Design review of a minibinder against a Bacillota recombinase family protein

The target, a recombinase family protein from Bacillota or possibly one domain of it: FGYRMELGESVLHPAEAETVRWIYDSYLAGASYNALVDKHQERGIPYDGDKPWNKNMAARILADRRYSGEGGFPSIISEAQFQMVQARRQERTTPC

The starting design, a 78-residue minibinder: SSERAAFRLVYRALGMSEEEARAEAREYGLSEEQFREAMSIMSRILRAQGIEDGDLSREERARYYRIFKLALRVAAAQ

In silico complex, binder last:
């Protein structure tokens, strides 16, 4: 999600990349996973055909290092944004 | 410029002047580029919440100030 294949390379999918940015921005502002799912439905940007978003998809997006440029993927968010998100995720679910 | 407008939103939301925000960034040892990135991140967070004028309650301002400090701290660790 967030990328598409073009000529054997991963490139940004413009609408999906904007959704990723919005998810990161909203989570940093204090949104819960449920709130992200609900507000994404209101935005109307599809994830996978008609499939509704769920908390697992939000959690995967918030943990995905590709979005900060790992593995040669085009960056969608900065390393600082990624680390801020991880710090807030730890605050919510500290023990393992 | 659109960057200048974005930064003004952050200053207003935090109740800080540009000089005050830069002074806090200098305490963390941020470069100019790191400061601008932290400010860009803050403006995006505010706009994602529909905050366009920066007129916040005391409680909201305190919340976004904590997020601002996190952004400075994370940028300094990079």
């Amino acid at each position: 999600f967030g990328y598409r294949m073009e000529l054997g390379e991963s490139v940004l999918h413009p609408a999906e990349a904007e959704t990723v940015r919005w998810i990161y921005d909203s989570y940093l502002a204090g949104a819960s996973y449920n709130a992200l799912v609900d507000k994404h439905q209101e935005r109307g940007i599809p994830y996978d055909g008609d499939k509704p978003w769920n908390k697992n998809m939000a959690a995967r997006i918030l943990a995905d290092r590709r979005y900060s440029g790992e593995g040669g993927f085009p960056s969608i968010i900065s390393e600082a944004q990624f680390q801020m998100v991880q710090a807030r995720r730890q605050e919510r679910t500290t023990p393992c | 410029s659109s960057e200048r407008a974005a930064f003004r939103l952050v200053y207003r939301a935090l109740g800080m002047s540009e000089e005050e925000a830069r002074a806090e960034a200098r305490e963390y040892g941020l470069s100019e580029e790191q400061f601008r990135e932290a400010m860009s991140i803050m403006s995006r967070i505010l706009r994602a919440q529909g905050i366009e004028d920066g007129d916040l309650s005391r409680e909201e301002r305190a919340r976004y100030y904590r997020i601002f400090k996190l952004a400075l701290r994370v940028a300094a660790a990079q």

The site joins two largely helical stretches of the target, Arg21 to Gly30 and Ser78 to Arg88. The binder meets it with helix 3, which carries Glu37, Ile41, Arg44, Ile45, Ala48 and Gln49, and helix 4, which carries Arg63, Leu70, Ala71 and Val74. Every structure and shift in binding here is computed, not measured. Each variant is built on the running best, initially the starting design.

The binder bearing R63Y/A71Q is predicted to engage the target far less tightly than the running best. Arg63 had hydrogen-bonded to the backbone of target Ala29, and Ala71 had sat against target Met84. No reliable pose emerges, so losing arginine's reach and crowding the methionine are only possible causes.

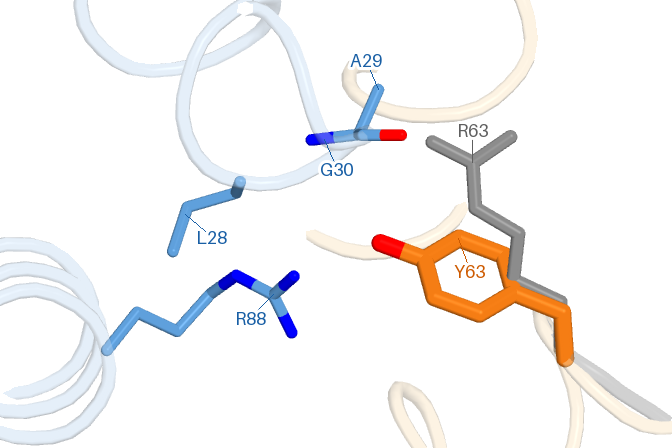
R63Y laid onto the earlier pose near target Leu28, Ala29, Gly30 and Arg88, with the old side chain gray, the new orange and the target blue. Here and below, any dashes link polar atoms that lie close in one sampled model; the text goes by what most predictions agree on, which may be fewer bonds.

What R63I/L70H/A71E does to predicted binding is weaken it greatly, again without a dependable pose. Isoleucine's side chain cannot donate the bond to target Ala29, and polar groups replace nonpolar ones beside target Met84.

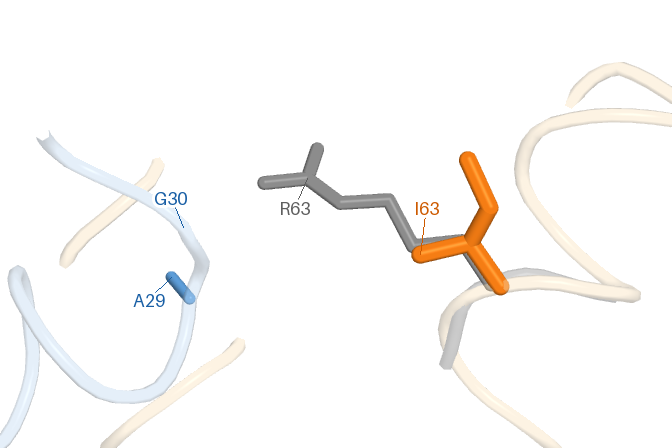
R63I laid onto the earlier pose near target Ala29 and Gly30.

Note on E37I/I67Y/A71L: computed binding drops sharply, and the placement is uncertain. Glu37's hydrogen bond to target Ser78 is forfeited, while larger side chains at binder positions 67 and 71 may crowd target Met84.

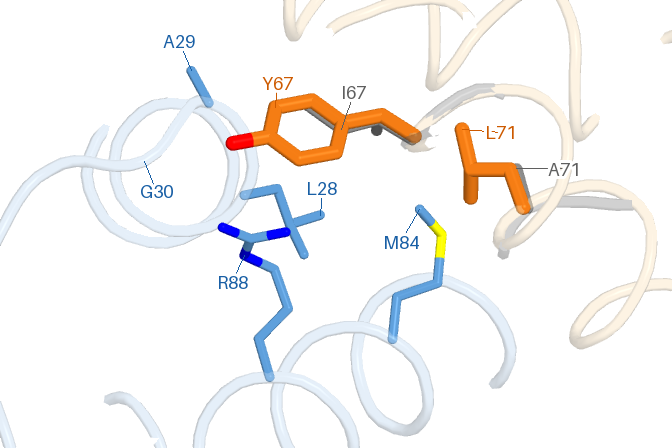
I67Y/A71L laid onto the earlier pose near target Leu28, Ala29, Met84 and Arg88.

With E37Y/R44A, the binder is expected to hold the target much less tightly. No trustworthy pose results. The changes remove both the carboxylate that bonded to target Ser78 and the positive charge that paired with target Asp25.

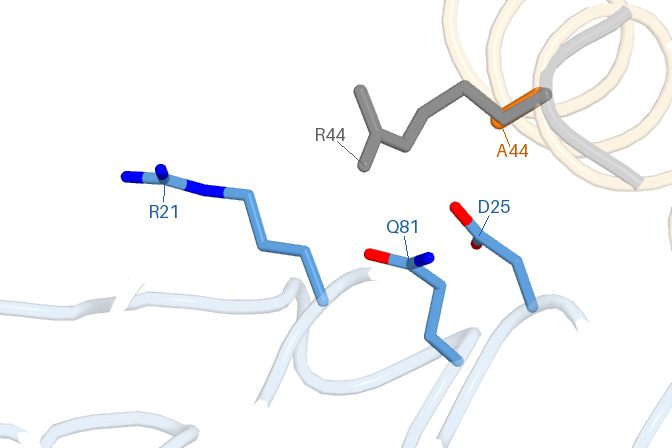
R44A laid onto the earlier pose near target Arg21, Asp25 and Gln81.

What I45A/Q49A does to modelled binding is leave it about as is, so the starting design stays. Ile45 had touched target Leu28 and Ala29; alanine keeps only Ala29, which position 49 now just grazes. Binder Tyr64 gains a hydrogen bond to that residue's backbone, perhaps compensating.

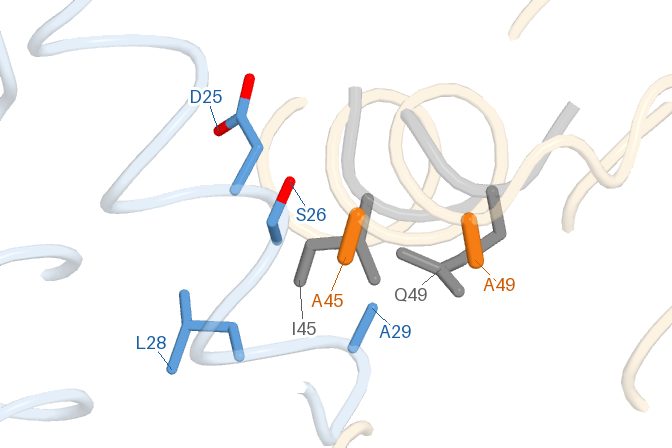
I45A/Q49A near target Asp25, Ser26, Leu28 and Ala29.

Note on I45A/Q49A/I67T: predicted binding goes up, making this the running best. Ile67 had only brushed the target, whereas Thr67 hydrogen-bonds to target Arg88. Binder Ala45 reaches target Leu28 and Ala29, and binder Ala48 adds target Ser26. Since the alanines alone were neutral, I67T makes the difference in this background, plausibly through its smaller size or its hydroxyl.

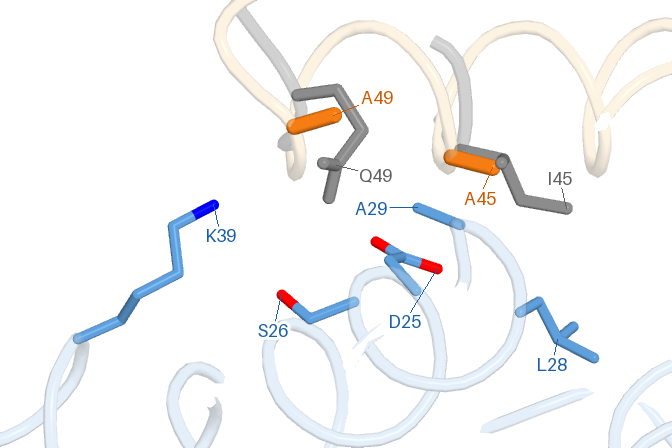
I45A/Q49A near target Asp25, Ser26, Leu28, Ala29 and Lys39.

The binder bearing E33A/Y64F is predicted to bind more tightly, and both changes carry forward. Position 33 has no lasting target contact either way. Tyr64 had none in the running best, but Phe64 rests on target Ala29. That nonpolar pairing is the visible gain, though it is not tested alone.

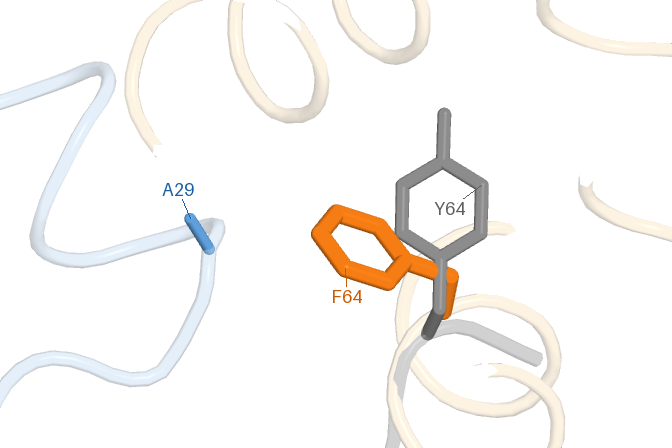
Y64F near target Ala29.

What I41V/F64Y/L70R does to computed binding is weaken it severely, leaving no reliable pose. Ile41 had covered target Ala80, Gln81 and Met84, Phe64 target Ala29, and Leu70 target Met84 and Arg88. Valine offers less surface, tyrosine restores a hydroxyl, and the new arginine may repel target Arg88.

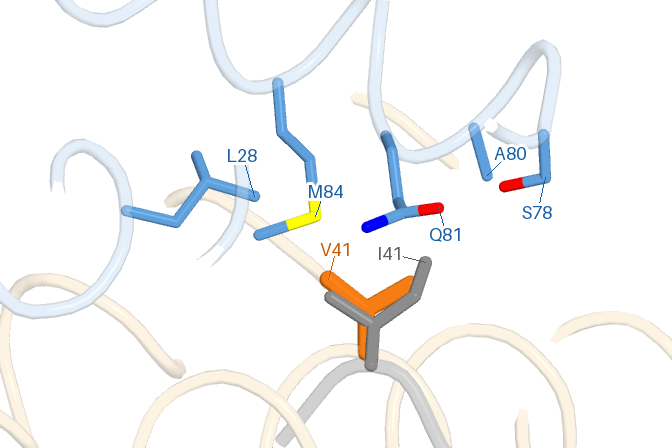
I41V near target Leu28, Ser78, Ala80, Gln81 and Met84.

Note on R44Y/Q78V: expected binding falls steeply, and the pose is unresolved. Tyrosine cannot replace Arg44's salt bridge to target Asp25. The binder's loop residue Gln78, which had leaned on target Ala80, may also contribute.

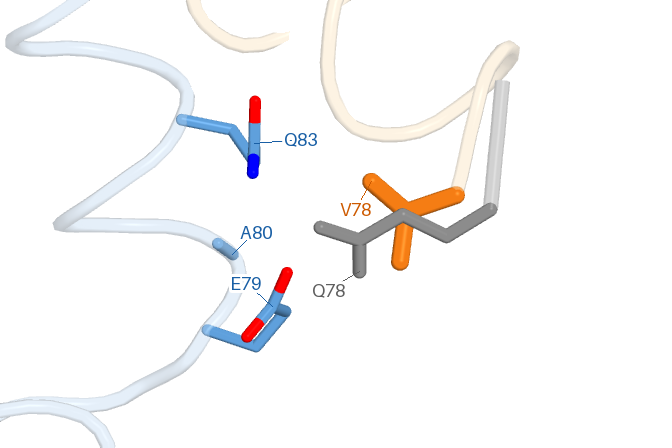
Q78V near target Glu79, Ala80 and Gln83.

With A6N/R12E/A75L, the binder is predicted to engage more tightly, giving a new running best. Positions 6 and 12, on helix 1, stay out of steady contact. Leu75 reaches target Ala80, which Ala75 did not, as binder Gln78 lets go of it. Binder Thr67 also settles against target Leu28, while binder Arg44 nears the like charge of target Arg21. Added nonpolar cover is a plausible reason, but indirect help from helix 1 cannot be excluded.

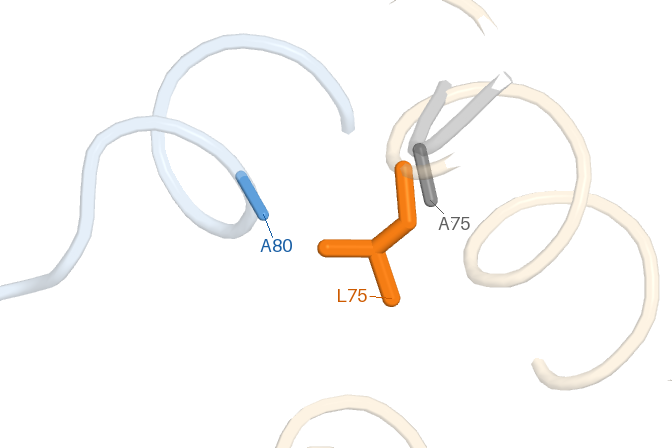
A75L near target Ala80.

What F64Y/L70P does to predicted binding is weaken it greatly. Tyr64 still touches target Ala29, but Pro70 abandons target Met84. Binder Arg63 and Thr67 lose their hydrogen bonds too, consistent with proline distorting helix 4.

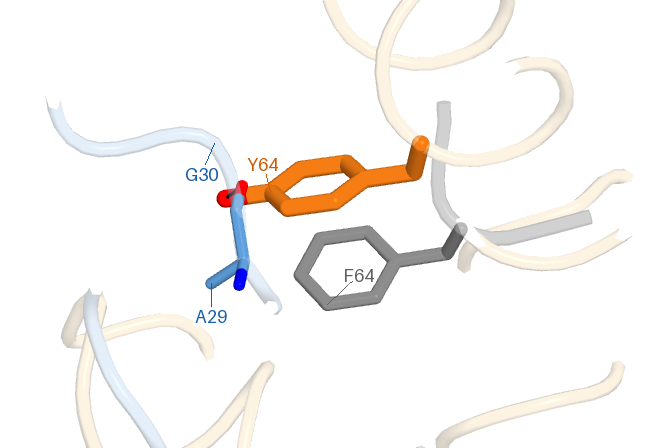
F64Y near target Ala29 and Gly30.

Note on E37L/R44S/A49P: modelled binding goes far down. Leu37 loses target Ser78, and Ser44 offers target Asp25 a hydrogen bond in place of a salt bridge. Pro49 may disturb helix 3. Across the interface, binder Arg63 and Phe64 release target Ala29.

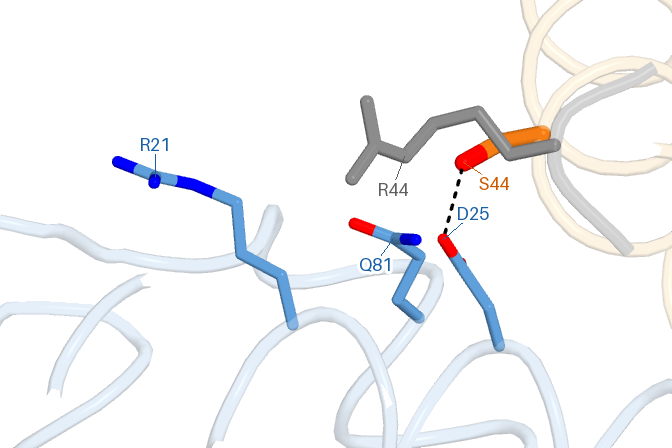
R44S near target Arg21, Asp25 and Gln81.

The binder bearing A45G/A49S/L70M is expected to bind far less tightly. Gly45 gives up alanine's packing on target Leu28 and Ala29, and Ser49 still only skims Ala29. Met70 keeps target Met84 and adds Ala87, but binder Arg63, Phe64 and Thr67 lose contacts around target Leu28 and Ala29. Position 45 may need at least a methyl group.

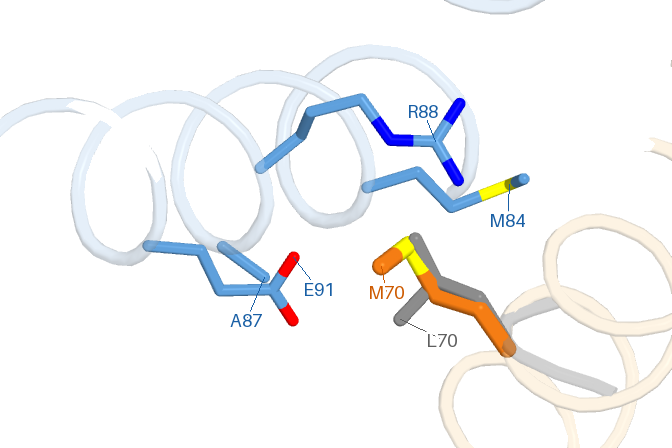
L70M near target Met84, Ala87, Arg88 and Glu91.

What R44K/T67M does to computed binding is leave it roughly level, and the running best stands. Lys44 scarcely reaches target Asp25, but no longer crowds target Arg21 with like charge. Met67 trades threonine's hydrogen bonds to target Arg88 and the Leu28 backbone for packing on Leu28 and Met84. The changes may offset each other; either way, those polar contacts are not indispensable.

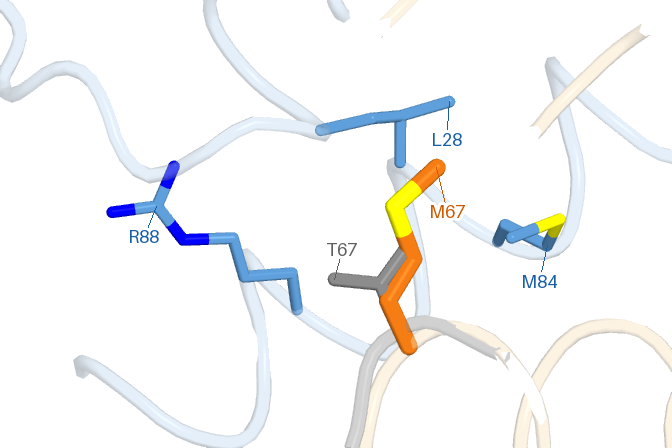
T67M near target Leu28, Met84 and Arg88.

Note on I41V/A45I/T67I: predicted binding goes down. Val41 and Ile45 keep their predecessors' partners, while Ile67 loses threonine's hydrogen bonds and only brushes target Leu28 and Met84. This fits the earlier gain from I67T, though the other changes may share the cost.

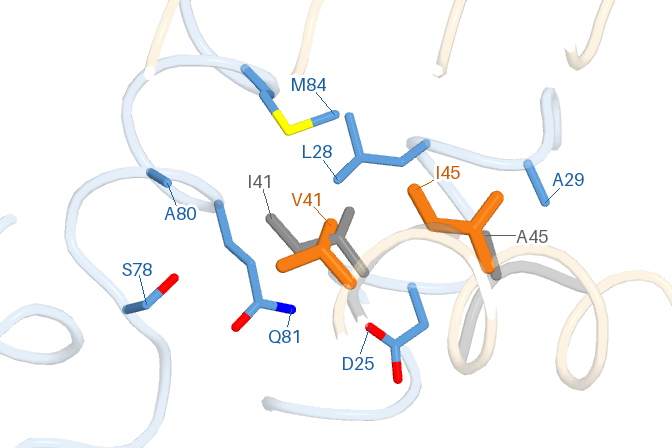
I41V/A45I near target Asp25, Leu28, Ala29, Gln81 and Met84.

With A48N/R66Q/L70M, the binder is modelled as engaging far less tightly. Asn48 touches target Asp25 as alanine did, Gln66 loses a marginal contact with target Arg88, and Met70 spreads from target Met84 to Ala87 and Arg88. Yet binder Arg63 and Phe64 again leave target Ala29, suggesting that extra bulk shifts the binder.

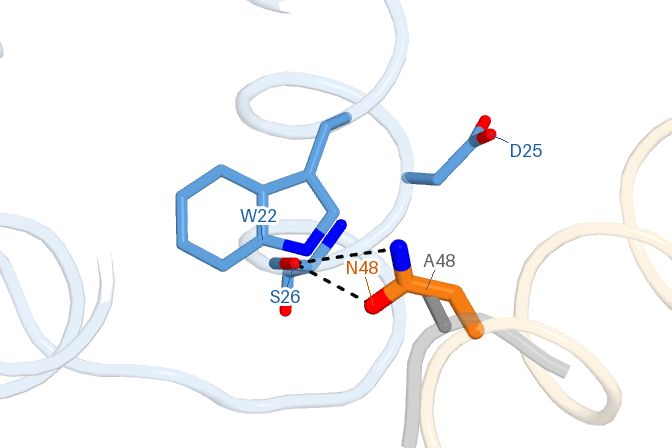
A48N near target Trp22, Asp25 and Ser26.

What R63H/A71L does to expected binding is weaken it. His63 keeps the backbone bond to target Ala29 and adds one to Leu28, and Leu71 stays on target Met84. However, binder Ile41 loses Met84 and binder Thr67 loses Leu28, so the larger leucine may be displacing its neighbours.

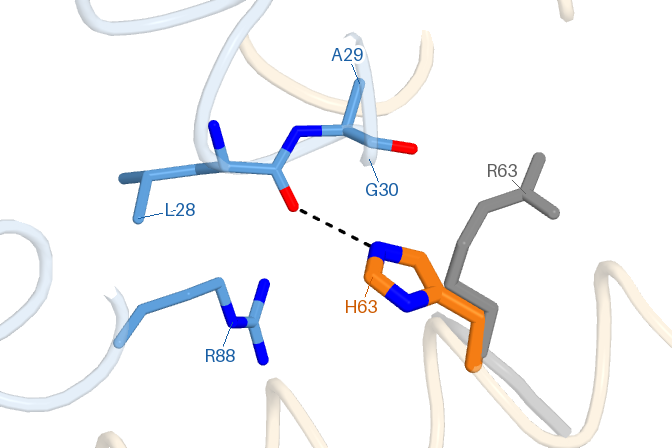
R63H near target Leu28, Ala29, Gly30 and Arg88.

Note on E37F/A49G/L75F: computed binding drops a long way. Phe37 lies against target Ser78 without glutamate's hydrogen bond, Gly49 remains peripheral, and Phe75 touches target Ala80 as leucine did. Binder Arg63 and Phe64 lose target Ala29, perhaps because the new rings tilt the binder.

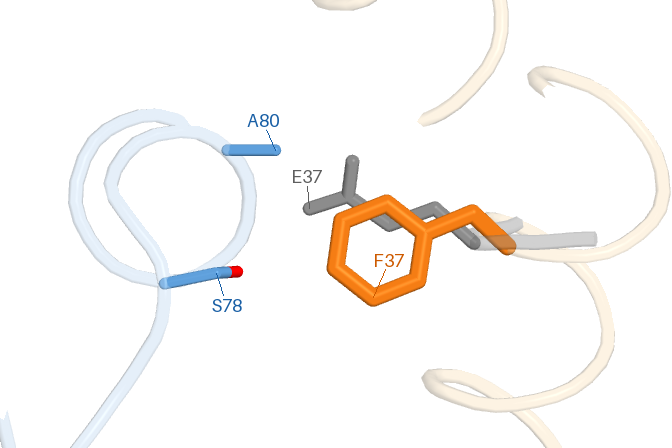
E37F near target Ser78 and Ala80.

The binder bearing A49E/A71T is predicted to engage less tightly. Glu49 gains packing on target Ala29 and a salt bridge to target Lys39, and Thr71 stays on target Met84, but binder Ala45 loses target Leu28. The contacts do not fully explain the decline; a peripheral charge pair may be worth little in water.

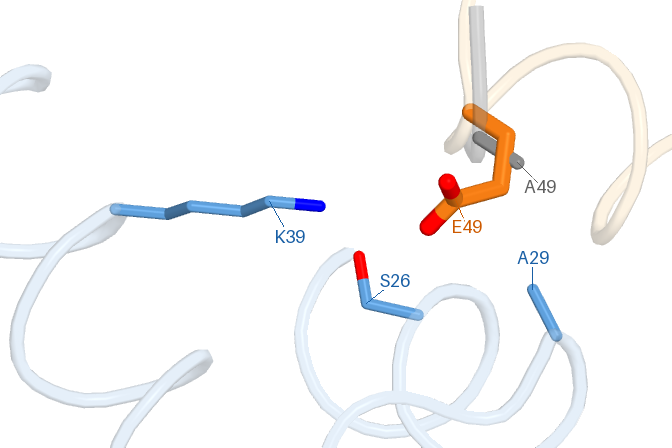
A49E near target Ser26, Ala29 and Lys39.

The best design overall combines I45A/Q49A/I67T, E33A/Y64F and A6N/R12E/A75L. It is predicted to bind far better than the start, with a confidently modelled interface.

Its sequence: SSERANFRLVYEALGMSEEEARAEAREYGLSEAQFREAMSIMSRALRAAGIEDGDLSREERARFYRTFKLALRVLAAQ

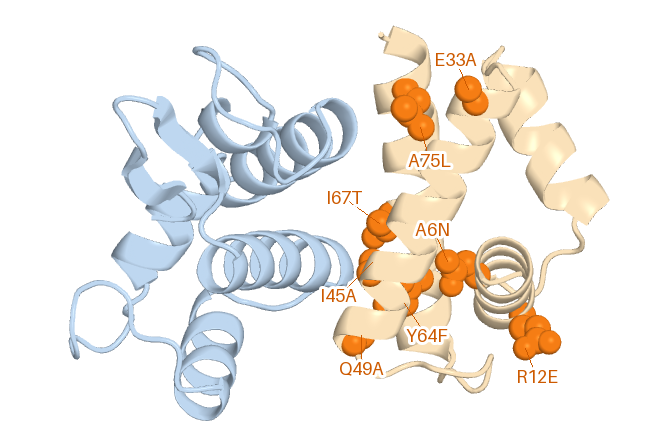
The final complex, with the target pale blue, the binder pale orange and side chains differing from the start as orange spheres.

The predictions favor nonpolar cover of target Met84 by binder Ile41, Leu70, Ala71 and Val74, extended over target Ala80 by binder Leu75. Around target Leu28 and Ala29, they favor a small Ala45, an aromatic Phe64 and the backbone hydrogen bond from Arg63, whose loss accompanies many steep declines. Binder position 67 prefers threonine to isoleucine, with methionine tolerated alongside Lys44. On helix 3, the favored polar anchors are Glu37 for target Ser78 and a positive side chain at 44 for target Asp25, with alanines at 48 and 49.

The predictions discourage helical prolines and glycines at the interface, hydrophobic replacements for Glu37, anything larger than alanine at 71, and the tested substitutes for Leu70. Because every variant combines changes, these are patterns more than single-residue rules. A new contact appears to help only when the binder stays seated on both target Ala29 and Met84.